# Shaping a minibinder for a STAS/SEC14 domain

The target is a STAS/SEC14 domain-containing protein from Alphaproteobacteria, possibly a single domain of it: MPLHWIIDSRTRLVAVTAEGDFTRTDLEAYLRAVDGGGAVAWRKLFDARHGRPAMGQDDMLAVSVLFRGYHQRGPVGALALVVTDAQAERVSRALGVLASADRSMRIFDDLDKARRWIESVPA

The starting design is an 81-residue minibinder: MKLSFKNSEKYIISYDSKGGLKVEAYYDKEKGVLYISIKAYSPKDTGKILAELIDAIIETLEKHGVKVNKDKIITRFEYVN

The site on the target combines an N-terminal strand, Leu3 to Asp8, its flanking loops, and a helical surface running from Thr25 to Gly37. The binder's fifth strand pairs with the target strand, while its first helix lies against the helical surface. All structures here are computed, and every effect on binding is a prediction drawn from them, not a measurement.

Each round mutates the running best and is compared with it. Residues belong to the binder unless identified as the target's.

## The pairing strand and the loop before it

Round 1 combines I74A and R76E in the fifth strand, where Ile74 rests against target Arg10 and Arg76 against target Ile6. The variant is predicted to bind worse and is set aside. It has no reliable placement on the target, so its contacts are unknown. Both replacements are shorter and may remove useful packing, but their effects cannot be separated.

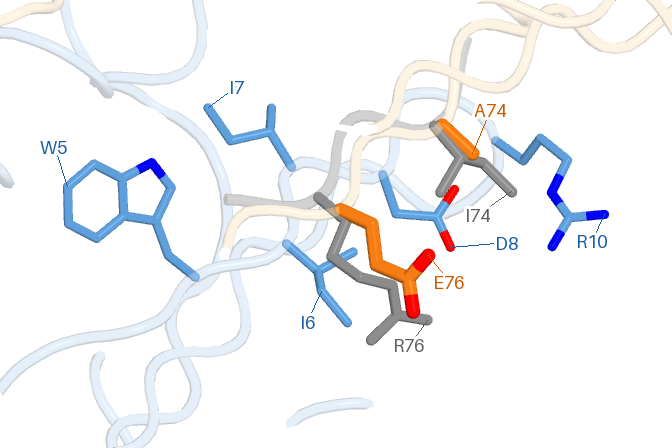
I74A and R76E overlaid on the earlier pose, with old side chains in gray, new ones in orange, and target Trp5, Ile6, Ile7, Asp8 and Arg10 in blue. Throughout, dashed lines are the polar contacts of just the one model drawn; some don't hold up in repeat predictions, and the text doesn't count them.

Round 2 makes K72M in the loop leading into that strand, where Lys72 lies against target Arg10. The modelled interface improves, and this becomes the running best. Met72 touches the same arginine. Methionine probably preserves the reach and flexibility of lysine without placing one positive charge beside another.

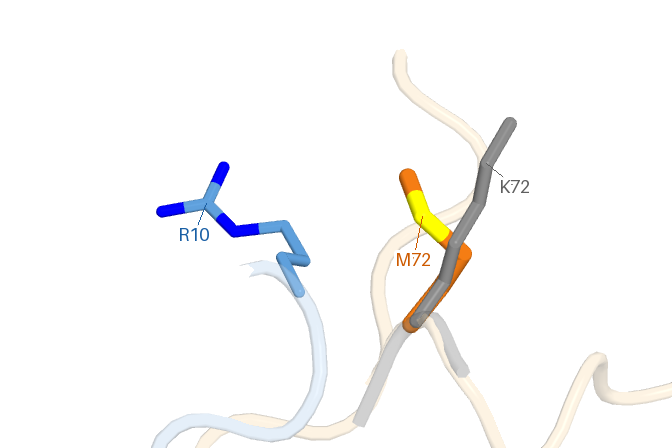
K72M beside target Arg10.

Round 3 introduces F5Y, S37D, D55N and M72N. Of the old residues, only Met72 has a steady partner, target Arg10. Predicted binding is about the same, so the running best stays. Asn72 only grazes target Ser9 and Arg10, while Lys70 regains a backbone hydrogen bond to target Ser9. That bond may offset the reduced packing, although four simultaneous mutations leave this uncertain.

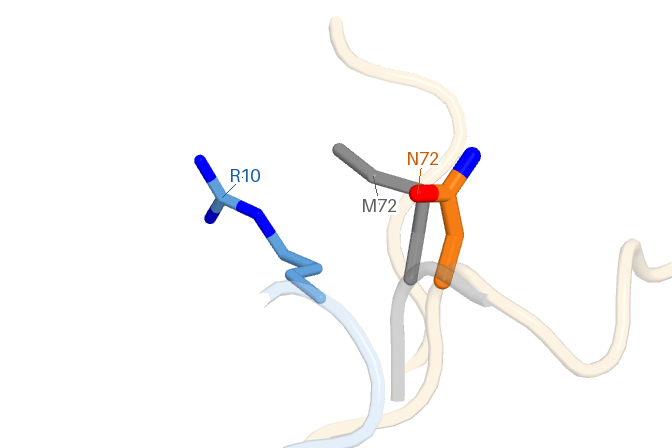
M72N beside target Arg10.

## The periphery and the far end of the strand

Round 4 tests H64R at a helix position with no steady target contact. The prediction is essentially unchanged, and histidine stays. Arg64 finds no partner either, which probably explains why the added charge matters little.

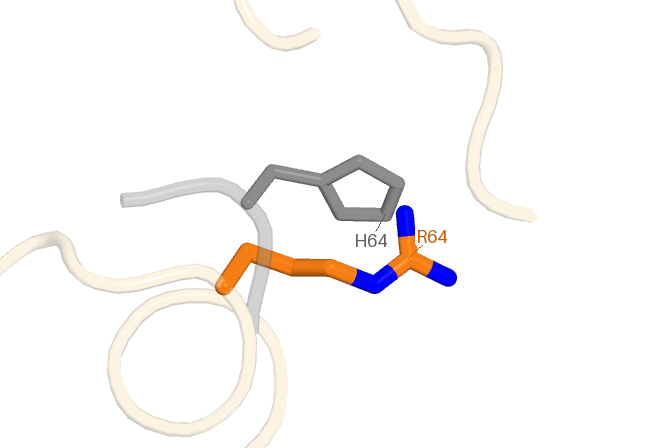
H64R, with no target residue close enough to draw.

In round 5, K31E reverses the charge of a loop residue that also lies off the interface. The variant comes out level in the prediction and is not kept. Glu31 makes no lasting contact, suggesting that either charge is acceptable here.

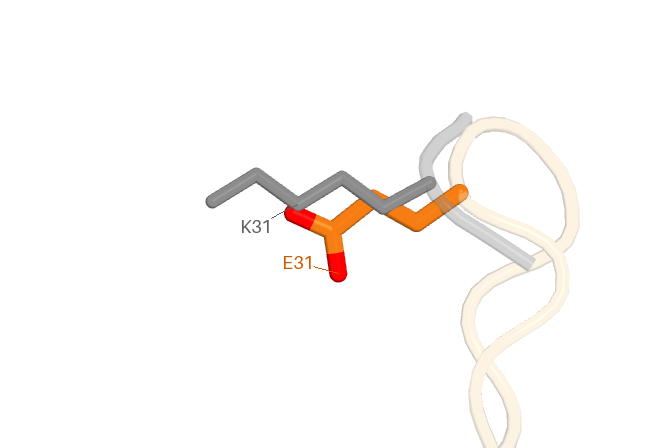
K31E, with no target residue close enough to draw.

Round 6 pairs G19E with Y79E. Gly19 sits in a loop without a target partner, whereas Tyr79, near the end of the fifth strand, touches target Met1 and Pro2 and forms a backbone hydrogen bond with target His4. The pair is predicted to destabilize the complex greatly and is dropped. No dependable bound arrangement emerges. Losing either glycine's conformational freedom or tyrosine's broad ring could be responsible; this round cannot distinguish them.

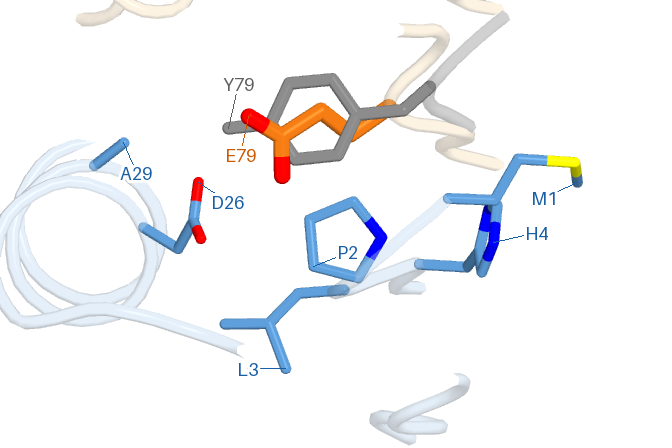
Y79E overlaid on the earlier pose, with target Met1, Pro2, Leu3, His4, Asp26 and Ala29.

## The helix and strand together

Round 7 makes L50K and T75V. In the helix, Leu50 contacts target Ala33, and in the strand, Thr75 pairs backbone to backbone with target Ile7. This variant comes out behind in the prediction and is discarded. Its position on the target is uncertain. Valine can make the same backbone bonds as threonine, so a charged lysine at a nonpolar contact is the likelier cause, though it is not tested alone.

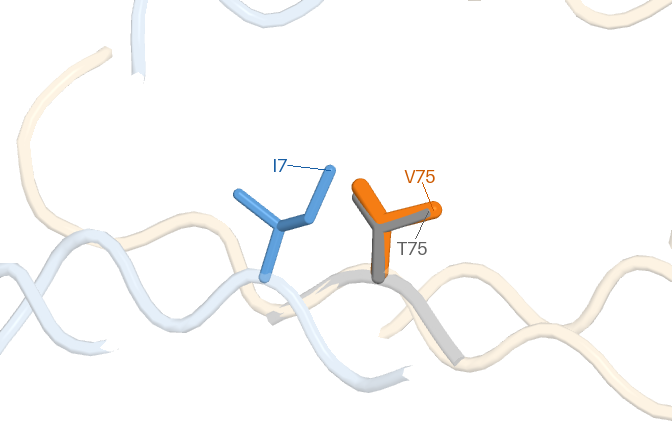
T75V beside target Ile7.

Round 8 combines A40S with Y79E. Ala40, in the fourth strand, has no steady target contact, and Tyr79 still meets target Met1, Pro2 and His4. The design is predicted to bind better, and both mutations are carried forward. Ser40 stays off the interface, while Glu79 touches target Met1 and lies near the like charge of target Asp26. Elsewhere, Leu50 gains contacts with target Gly36 and Gly37.

Glycines leave room for a neighboring helix to approach closely, so a snugger fit may explain the gain, though neither mutation can claim it alone. Because Glu79 is tolerated here, suspicion for round 6 shifts toward G19E or that particular combination.

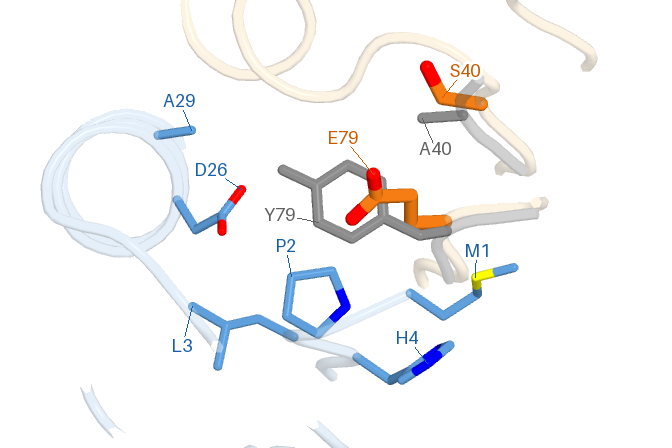
Y79E and A40S, with target Met1, Pro2, Leu3, His4, Asp26 and Ala29.

Round 9 tries I54K with the reversal E79Y. Ile54, in the helix, lacks a steady partner, and Glu79 contacts target Met1 near target Asp26. The modelled interface neither improves nor deteriorates, leaving the running best in place. Lys54 brushes target Gly37, Tyr79 keeps the contact with target Met1, and Leu50 exchanges target Ala33 for target Trp5. Removing the like-charge pairing brings no evident net benefit in this combination.

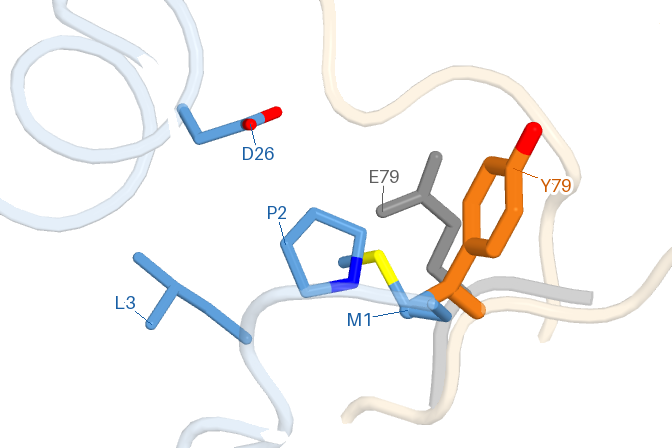
E79Y with target Met1, Pro2, Leu3 and Asp26.

Round 10 introduces P43Y and D71Y. Pro43, at the start of the helix, lightly touches target Ala29, and the loop residue Asp71 shares a backbone hydrogen bond with target Arg10. The variant falls far behind in the prediction and is rejected. It cannot be placed with confidence. Proline may help start the helix and aspartate may shape the loop, so a bulky ring could disturb either.

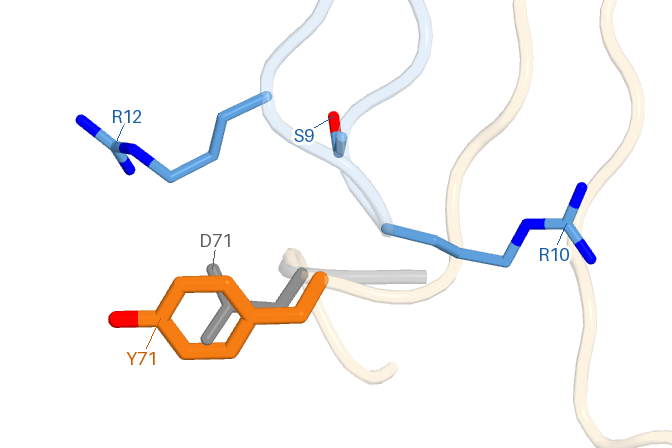
D71Y overlaid on the earlier pose, with target Ser9, Arg10 and Arg12.

Round 11 makes D45E, lengthening a helix residue that has no steady target contact. The modelled interface deteriorates, and the mutation is not kept. Glu45 also lacks a partner, but Leu50 loses touch with target Gly37. A small shift of the helix is possible, although the contacts do not explain how it would arise.

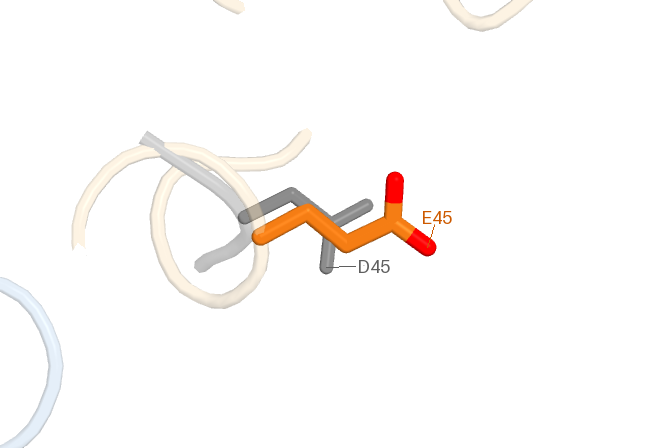
D45E, with no target residue close enough to draw.

Next along the helix, Thr46 has no lasting target contact either, and round 12 tests T46V. This mutation is predicted to stabilize the complex and joins the running best. Val46 now meets target Trp5. Replacing a hydroxyl with a methyl group keeps the branched shape and probably offers a better nonpolar surface to the indole ring.

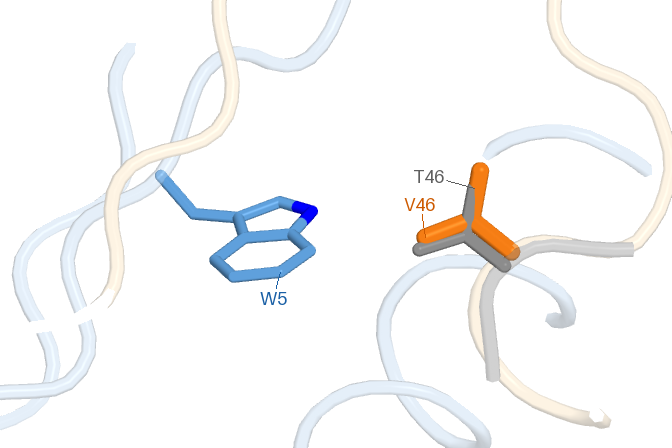
T46V beside target Trp5.

## The junction at target Ser9 and Arg10

Round 13 makes I73A at the start of the fifth strand, where Ile73 forms backbone hydrogen bonds with target Ser9. The variant is predicted to bind worse, so isoleucine stays. Ala73 preserves those bonds, and the contacts therefore do not account for the loss. The larger side chain may support the strand within the binder's own fold.

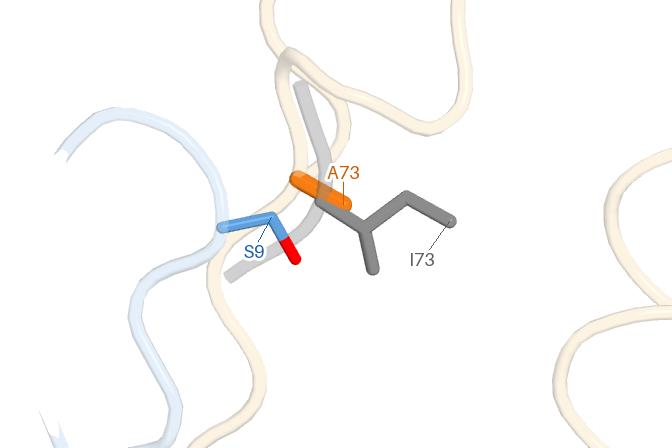
I73A beside target Ser9.

Round 14 applies M72V to the methionine lying against target Arg10. The modelled interface deteriorates sharply, and Met72 is retained. The valine variant has no trustworthy bound pose. Shorter length alone seems an insufficient explanation, since asparagine is tolerated among the mutations of round 3. Valine's branching next to the backbone may suit this loop poorly.

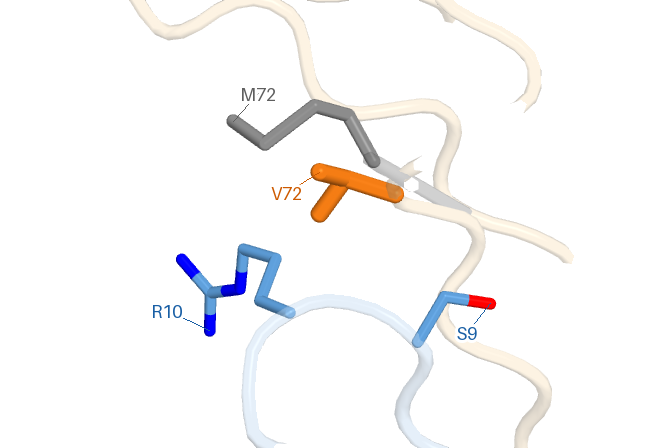
M72V overlaid on the earlier pose, with target Ser9 and Arg10.

## The start of the helix

Round 15 tests K44E at a helix position with no steady partner. Predicted binding holds about level, and the running best is unchanged. Glu44 makes only glancing contact with target Thr25 and Ala29, apparently too little to matter.

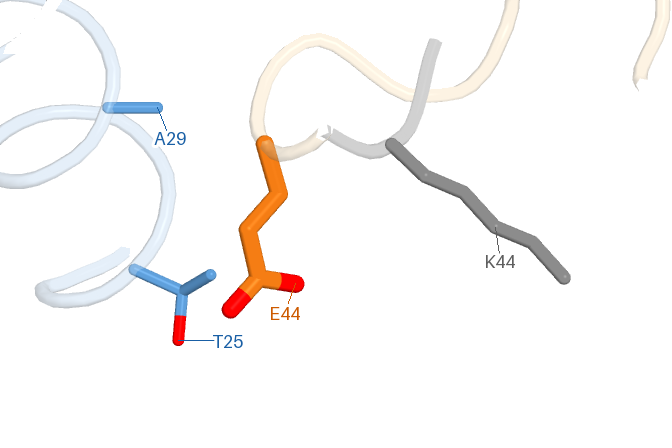
K44E with target Thr25 and Ala29.

Round 16 combines Y41K and S42D in the preceding loop with K44E and D45E in the helix. None of the old residues steadily touches the target. The combination comes out ahead in the prediction, and all four are carried forward. Glu44 now rests against target Thr25, the other three remain off the interface, and Lys48 gains contact with target Arg32 despite their like charges.

Acidic residues often stabilize the N-terminal end of a helix, which may help seat this one. Yet K44E alone is neutral in the prediction and D45E alone is unfavorable, so the benefit appears to depend on the loop mutations or on the group acting together.

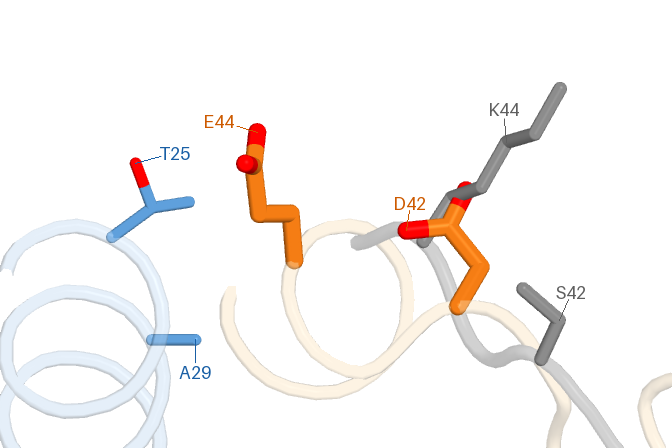
K44E and S42D, with target Thr25 and Ala29.

## Side chains along the target strand

Round 17 makes two reversals, V46T and E79Y. By now Val46 only skims target Trp5, and Glu79 touches target Pro2 near target Asp26. The prediction shows no clear difference, so Val46 and Glu79 stay. Thr46 skims the same ring, while Tyr79 contacts target Met1 and Pro2 and recovers the backbone hydrogen bond with target His4. Valine's earlier advantage may have faded in this setting, or the two effects may cancel.

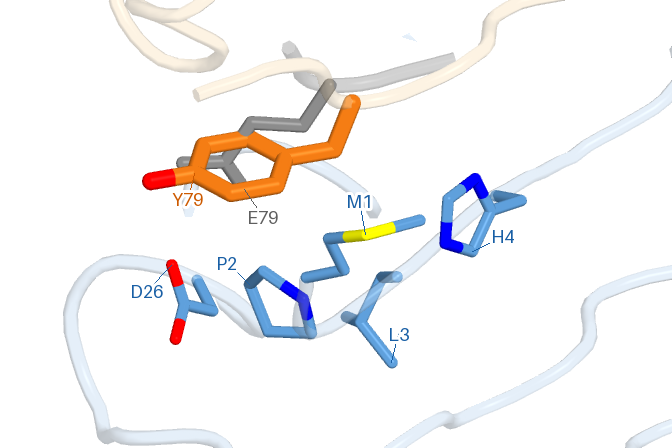
E79Y with target Met1, Pro2, Leu3, His4 and Asp26.

Round 18 introduces T75I, where Thr75 lies against target Trp5 and pairs with the backbone of target Ile7. The variant is predicted to bind about equally well and is not adopted. Ile75 preserves both interactions, although Leu50 loses contact with target Trp5. The threonine hydroxyl thus seems dispensable, which strengthens the case against L50K in round 7.

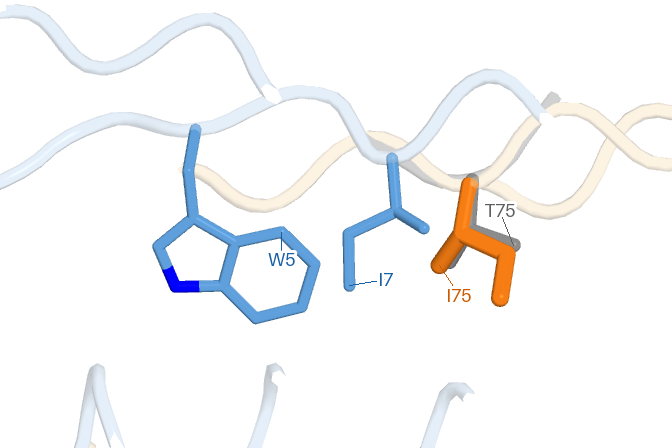
T75I with target Trp5 and Ile7.

Round 19 pairs E44H with I74E. Glu44 contacts target Thr25, and Ile74 lies across target Asp8 and Arg10. The variant is predicted to bind far worse and is discarded. His44 still reaches target Thr25, but the binder shifts and Lys48 loses target Arg32. Glu74 touches target Ile6 and forms a salt bridge with target Arg10, while sitting close to target Asp8. Repulsion from that aspartate and lost nonpolar packing may outweigh the salt bridge, though E44H could also contribute.

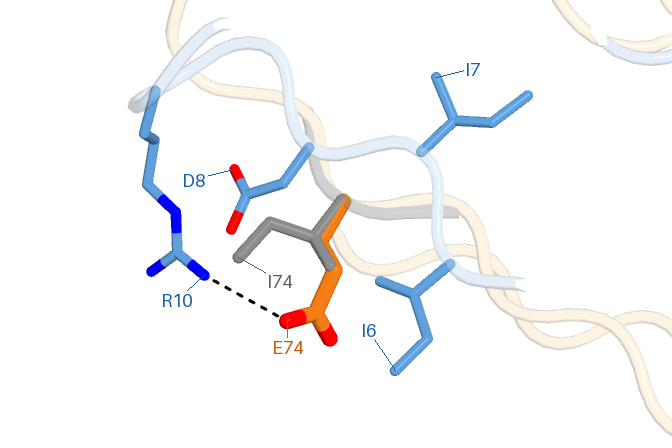
I74E with target Ile6, Ile7, Asp8 and Arg10.

## The whole interface

The overall best is the design from round 16, which is predicted to bind far better than the start. It carries A40S, Y41K, S42D, K44E, D45E, T46V, K72M and Y79E, and its interface is modelled with confidence.

Its sequence is: MKLSFKNSEKYIISYDSKGGLKVEAYYDKEKGVLYISIKSKDPEEVGKILAELIDAIIETLEKHGVKVNKDMIITRFEEVN

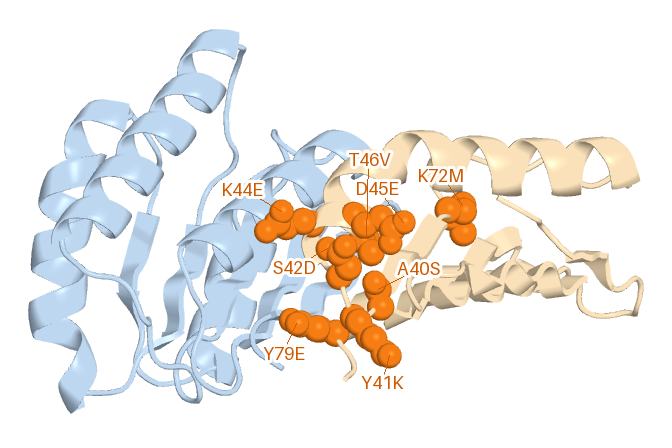
The final complex, with the target in pale blue, the binder in pale orange, and side chains that differ from the start as orange spheres.

The predictions favor a binder that pairs with the target's N-terminal strand and the adjoining loop. The backbones of Asp71, Ile73, Thr75 and Phe77 bond to target Arg10, Ser9, Ile7 and Trp5, respectively. Along this stretch, position 72 is well served by flexible, uncharged methionine, and position 73 by isoleucine over alanine. Nonpolar Ile74 and the long Arg76 appear worth keeping, although each is changed only alongside another mutation. Position 75 accepts threonine or isoleucine, and position 79 can hold tyrosine or glutamate.

In the helix, the predictions favor nonpolar side chains facing target Trp5, Ala33 and Gly36, chiefly Leu50, supported by Ala51 and, in some settings, Val46. Phe77 contacts the same tryptophan from the strand. An acidic helix start, with Glu44 against target Thr25, is favored as part of the combined change at positions 41, 42, 44 and 45.

The clearest things to avoid are valine at 72, alanine at 73 and D45E on its own. Paired mutations also cast doubt on charge at 50 or 74, glutamate at 19 and tyrosine at 43 or 71, while the charge changes at peripheral positions 31 and 64 offer no predicted gain.